# A nanobody against a Thiotrichales zinc-ribbon protein

The target is a zinc-ribbon domain-containing protein from Thiotrichales.

Target sequence: MQATSSSIKLAMPPCRSCNTERSNEQARFCSNCGASLETRSTYEEIINKDISVLSLTKDRISSIKNNSKIRNIKDILHDLSHKELRSIPQVGEYWAKRIFNLAEEYIS

Starting nanobody, numbered sequentially along the chain: EVQLVESGGGLVQAGGSLRLSCAASGSDSYIFFMGWYRQAPGKQRVVVASIIGKSNAYYSNSVKGRFTISRDNAKNTVYLQMNSLKPEDTAVYYCWLMNFDFSEYWGQGTQVTVSS

Modelled complex:
Amino acid sequence: MQATSSSIKLAMPPCRSCNTERSNEQARFCSNCGASLETRSTYEEIINKDISVLSLTKDRISSIKNNSKIRNIKDILHDLSHKELRSIPQVGEYWAKRIFNLAEEYIS
Amino acid sequence: EVQLVESGGGLVQAGGSLRLSCAASGSDSYIFFMGWYRQAPGKQRVVVASIIGKSNAYYSNSVKGRFTISRDNAKNTVYLQMNSLKPEDTAVYYCWLMNFDFSEYWGQGTQVTVSS
Repeated sequence: MQATSSSIKLAMPPCRSCNTERSNEQARFCSNCGASLETRSTYEEIINKDISVLSLTKDRISSIKNNSKIRNIKDILHDLSHKELRSIPQVGEYWAKRIFNLAEEYIS
Repeated sequence: EVQLVESGGGLVQAGGSLRLSCAASGSDSYIFFMGWYRQAPGKQRVVVASIIGKSNAYYSNSVKGRFTISRDNAKNTVYLQMNSLKPEDTAVYYCWLMNFDFSEYWGQGTQVTVSS
């Protein structure tokens, strides 16, 4: 298998379990220890999860969907200024930061 | 387009500390991966530390316990706090980041020199 420098330093970090560099960006398993590796498609799947995966009440999730264009995790994270979140009824600065943090924790 | 501005490098005596900063400008997107690589003279560029999201940090074995990566989402800035510096830490330190469209960006590098 060619470890290609055109994949530009393998943007993804080495294996978290054994620190072995990835053979390529699409590697799903560590070549040394066999541990699962996060891939581009893994993160694409995660960020496209519906916001219902967050630890929020059903009513809060419905309110977000009814009062914004937010549908998935990526939508929350794109709201860097929290302006869209703060436009939702009952979501002030505290809750906007909390909802944003839940999305960040989910992808971490 | 996204531009990275590194700062905080310099000359420091062994045992000292430095804090590197890398501010991303021009990005409208959440920056998914942020991190630091370094290249010592005559060596290949290697990962030092990286962070996914808010708190999922990785450190190379040579810096664990001495270096801390962190980020400030409001400023799109990643930091590297480097403590207990050793001459072996002498290198050009490069910031890198990846946004949600998986575009990668690299800084021009900042020199860190640790004298004994």

All structures and binding effects here come from computation, not from experiment.

## CDR1 and CDR3

Q: Is the F32H mutant predicted to bind more strongly than the starting design, our first baseline?

A: No, it appears comparable. In CDR1, histidine rests against target Y43 and I107 as phenylalanine does, although the binder shifts and trades some contacts elsewhere. Either ring seems to suit this spot. The baseline stays.

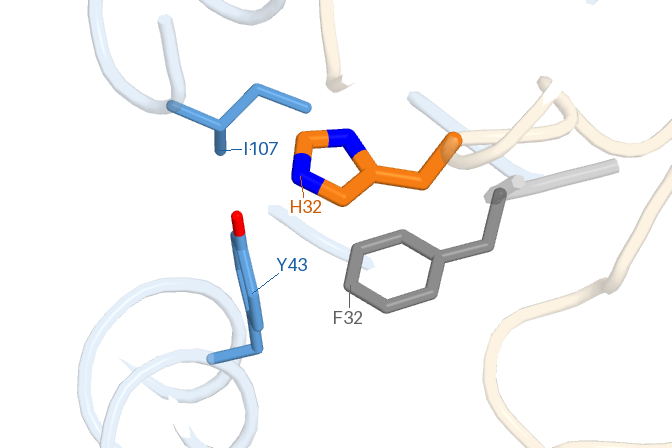
F32H beside target Y43 and I107, with the old side chain gray, the new one orange and target residues blue. The close-ups each come from a single predicted structure, whose polar contacts are dashed; only those that persist from model to model count as bonds in the text.

Q: Does D28L reduce the binder's predicted affinity?

A: No, it leaves it about the same. This CDR1 aspartate only grazes target H78 and L80, and leucine only grazes L80, probably too lightly to profit from being hydrophobic. The binder repositions, and the mutation is not kept.

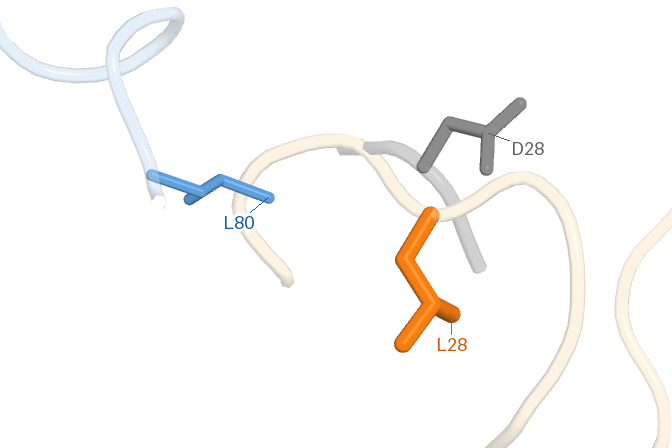
D28L near target L80.

Q: If F102N were made, would predicted binding suffer?

A: No, it would hold steady. In CDR3, F102 lies against target R40 and E44, whereas asparagine hardly reaches R40. The binder shifts, bringing its M98 against target R40 and its W106 against target I8, which may compensate. F102 stays.

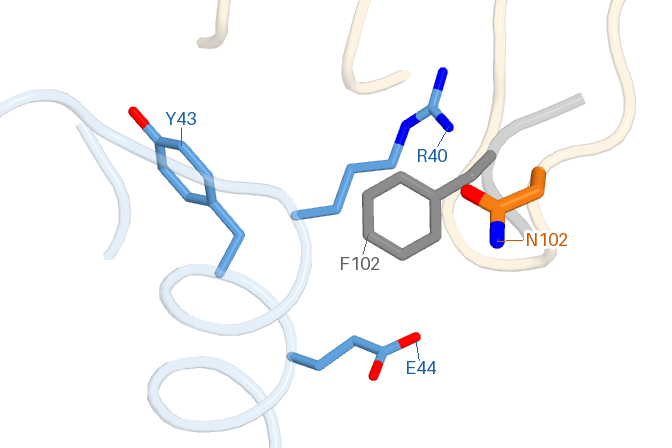
F102N with target R40, Y43 and E44.

Q: Would the F100L mutant be a stronger or a weaker candidate?

A: Stronger, the prediction suggests. Leucine keeps this CDR3 position's contacts with target I47 and L77 and adds H78. The pose adjusts, and binder F102 meets target Y43. A branched aliphatic side chain may fit this largely hydrophobic patch better than a flat ring. F100L joins the baseline.

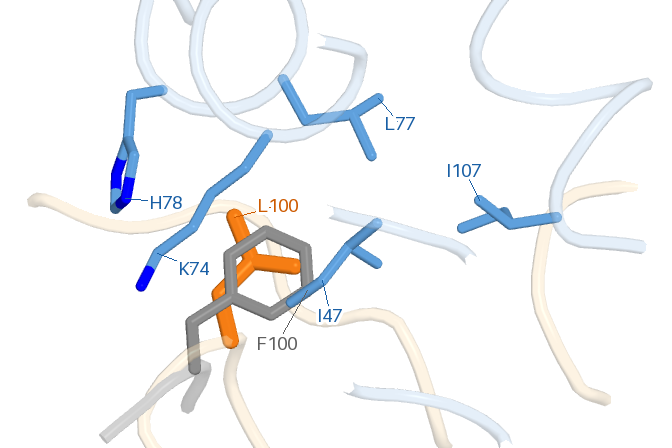
Binder F100L among target I47, K74, L77 and H78.

## Around target Y43 and the C-terminal helix

Q: Does the G53H mutant gain or lose predicted affinity?

A: Neither; it is essentially unchanged. This CDR2 glycine skims target I107 and S108, while histidine leans on target E104 and S108. However, hydrogen bonds from binder K54 to target S108 and from binder N73 to target E104 disappear, perhaps cancelling the gain. G53 stays.

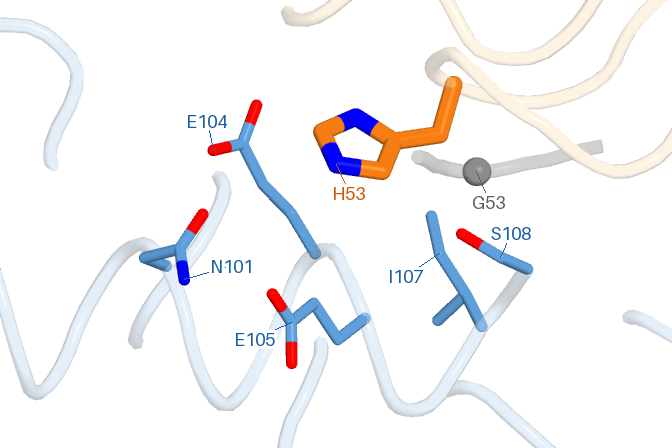
G53H near target E104, I107 and S108.

Q: Is the F33R mutant predicted to bind more strongly?

A: Yes, it appears to. In CDR1, phenylalanine sits against target M12 and P13. Arginine instead contacts target A11 and hydrogen-bonds to its backbone and to target Y43. Loops often expose backbone carbonyls, which probably explains why a long hydrogen-bond donor suits this site. F33R is carried forward.

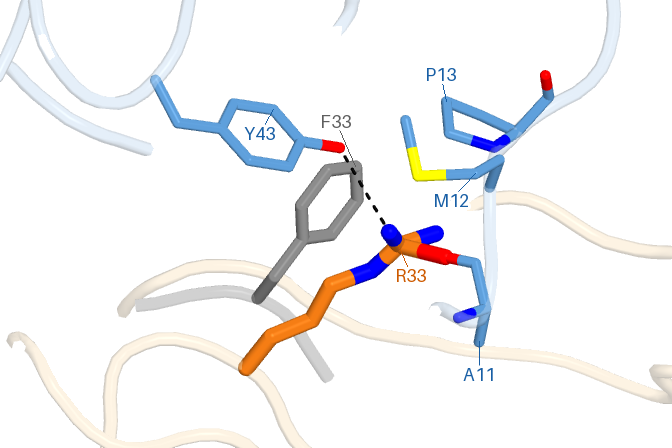
F33R with target A11, M12, P13 and Y43.

Q: Does F102K reduce predicted affinity?

A: Yes, it reduces it. Binder F102 now lies across target R40, Y43, E44 and I47. Lysine keeps Y43 and forms a salt bridge with E44, but the binder shifts and its Y37 loses hydrogen bonds to the backbone of target L10 and A11. The charge pair seemingly cannot offset these losses, so F102 stays.

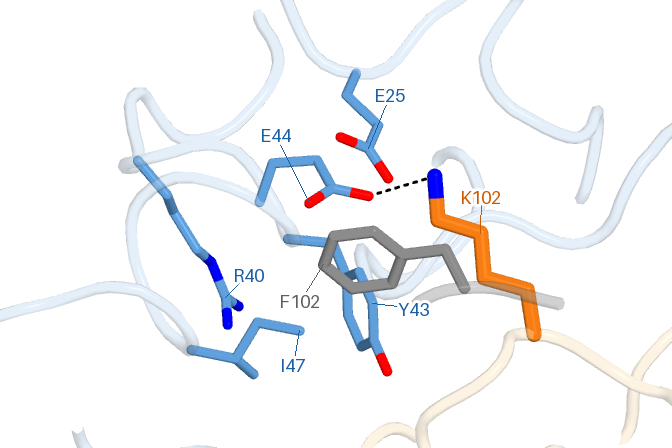
F102K with target R40, Y43, E44 and I47.

Q: If N56R were made, would predicted binding suffer?

A: No, it would actually improve. In CDR2, asparagine hydrogen-bonds to target R16 and touches S108. Arginine gives up R16 but keeps S108, adding a salt bridge with target E38 and a hydrogen bond to the backbone of target I107. Its reach and positive charge likely explain the gain. N56R enters the baseline.

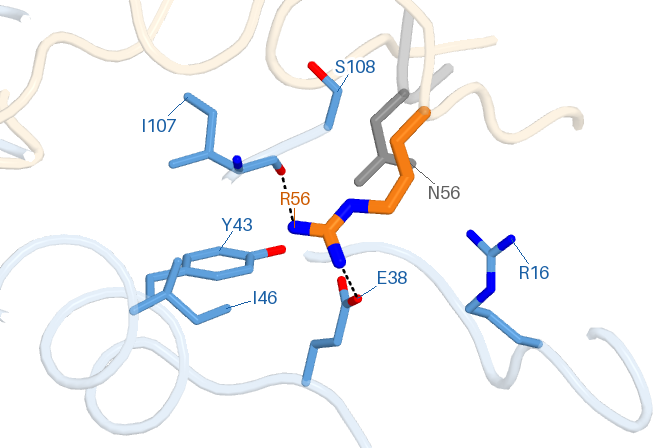
N56R with target R16, E38, I107 and S108.

Q: Would the F102L mutant be a stronger or a weaker candidate?

A: Neither; it is modelled as equivalent. Leucine loses target I47 but still covers R40, Y43 and E44, and makes a backbone hydrogen bond with R40. An aromatic ring therefore seems optional here. The baseline is unchanged.

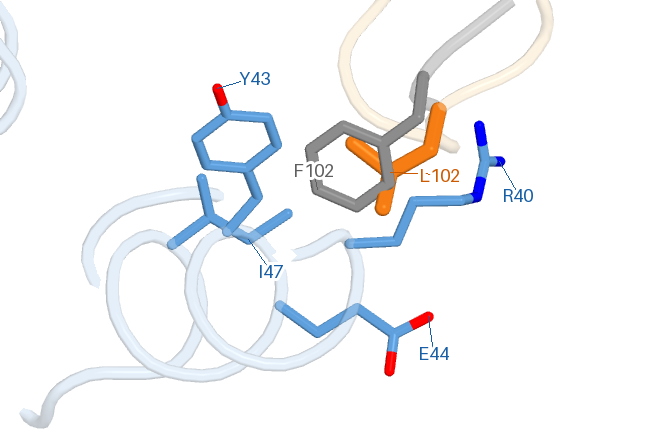
F102L with target R40, Y43, E44 and I47.

## CDR1 and the loop bases

Q: Does the Y30T mutant gain or lose predicted affinity?

A: It loses a great deal. This CDR1 tyrosine nestles among target L77, L80, F100, E104 and I107, and hydrogen-bonds to that glutamate. The mutant cannot be placed reliably on the target, so its contacts are unknown. Threonine is presumably too small to fill the site. Y30 stays.

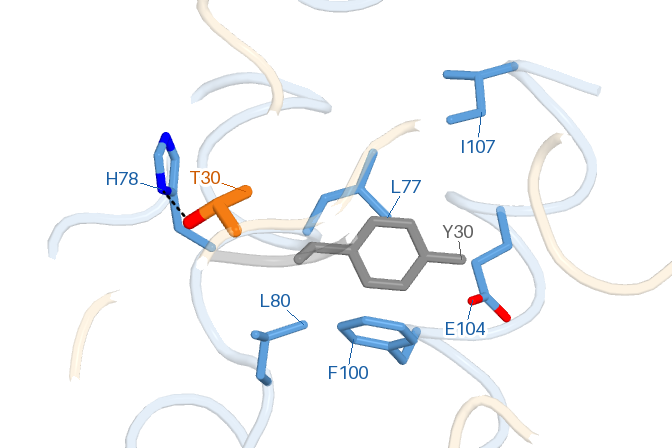
Y30T with target L77, L80, F100, E104 and I107.

Q: Is the W96L mutant predicted to bind more strongly?

A: No, it appears comparable. At the base of CDR3, neither side chain touches the target consistently. Binder Y58 gains a hydrogen bond to target R16 without evident benefit, and W96 is retained.

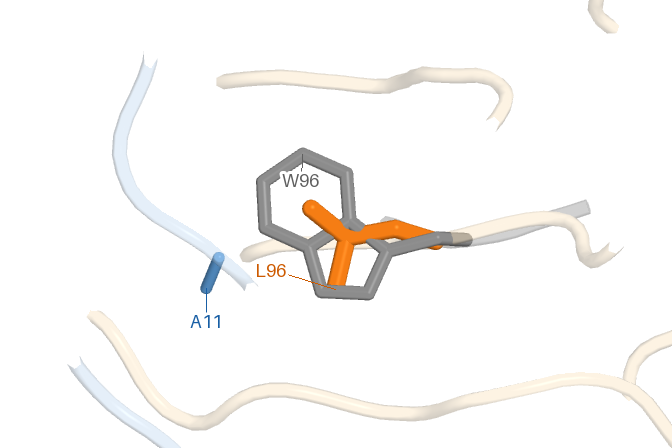
W96L near target A11.

Q: Does E104D in the binder reduce predicted affinity?

A: No, it leaves it much as it is. This CDR3 glutamate touches target L10, while the shorter aspartate finds no lasting partner, suggesting that the contact matters little. The baseline keeps glutamate.

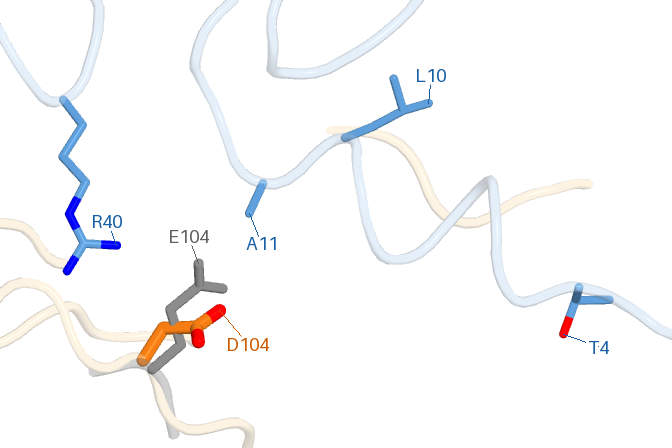
Binder E104D with target T4, L10, A11 and R40.

Q: If S50E were made, would predicted binding suffer?

A: Yes, severely. Neither residue at this CDR2 position makes a stable target contact, yet binder F32, K54 and N61 lose their packing with target I47, E104 and N19, respectively. Direct contacts do not explain the drop; a larger, charged side chain may disturb its neighbours. S50 stays.

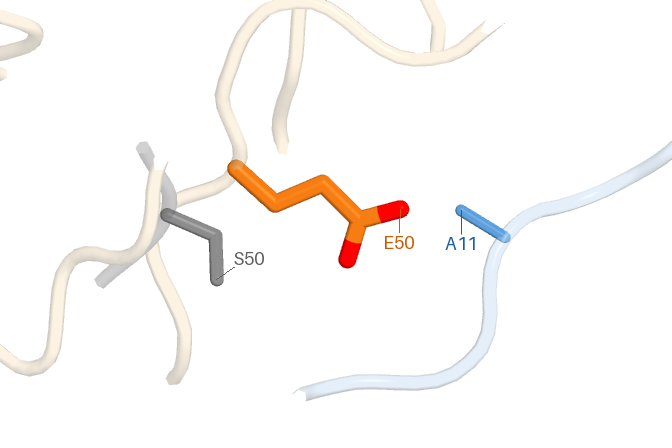
S50E near target A11.

## Across the three CDRs

Q: On the current baseline, would D28L make a stronger or a weaker candidate?

A: Neither; the prediction is again about equal. Aspartate and leucine both merely brush target L80, consistent with a peripheral position. D28 remains.

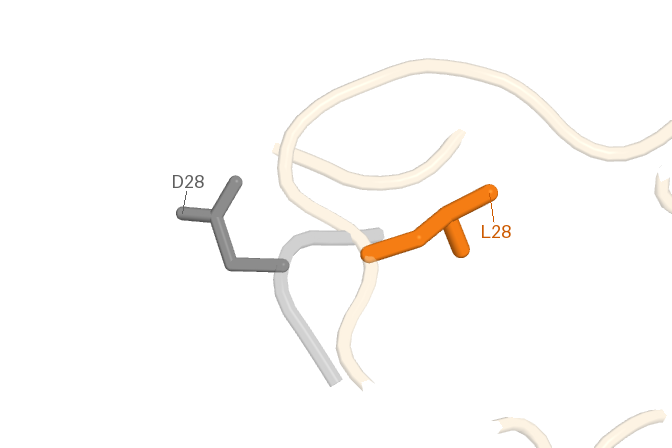
D28L, with no target residue close enough to be drawn.

Q: Does the I52W mutant gain or lose predicted affinity?

A: It loses substantially. In CDR2, isoleucine rests on target Y43, and tryptophan touches both Y43 and P13. However, binder F32 parts from target I47, and binder N61 from target N19. The bulky ring may keep the surfaces from closing together. I52 stays.

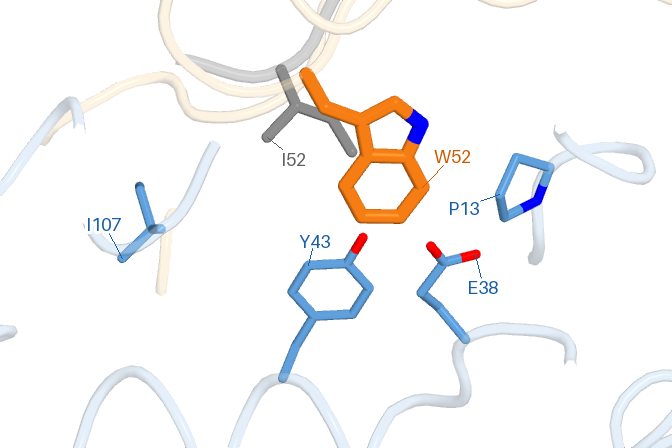
I52W with target P13, E38, Y43 and I107.

Q: Is the F102Y mutant predicted to bind more strongly?

A: No, it appears far weaker. Tyrosine keeps target R40 and E44 but loses Y43 and I47, and binder F32 also loses target I47. The added hydroxyl may not fit this snug site. Lost packing alone is an incomplete explanation, since asparagine was tolerated on the starting design. F102 stays.

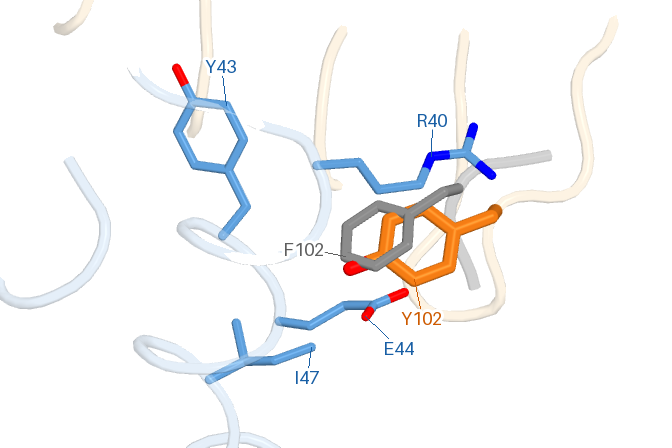
F102Y with target R40, Y43, E44 and I47.

## The whole interface

The best design combines F100L, F33R and N56R. It is predicted to bind far better than the start, though its modelled interface is only moderately certain.

Final sequence: EVQLVESGGGLVQAGGSLRLSCAASGSDSYIFRMGWYRQAPGKQRVVVASIIGKSRAYYSNSVKGRFTISRDNAKNTVYLQMNSLKPEDTAVYYCWLMNLDFSEYWGQGTQVTVSS

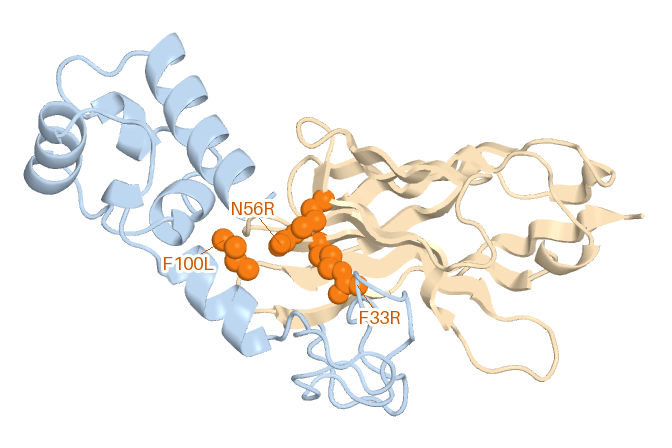
The final complex, with the target pale blue, the binder pale orange and the changed side chains as orange spheres.

The predictions favor hydrophobic packing against the target's helices. Binder position 30 appears to need a large side chain such as tyrosine, and position 100 prefers leucine to phenylalanine. Around target Y43, they support phenylalanine or histidine at binder position 32, compact isoleucine at 52, and phenylalanine or leucine at 102.

They also favor arginine at binder position 33, to hydrogen-bond with the backbone of target A11, and at 56, to reach target E38 and the I107 backbone. The substitutions tried at binder positions 28, 53, 96 and 104 make little difference.

The changes to avoid, by these predictions, are threonine at binder position 30, glutamate at 50, tryptophan at 52, and lysine or tyrosine at 102.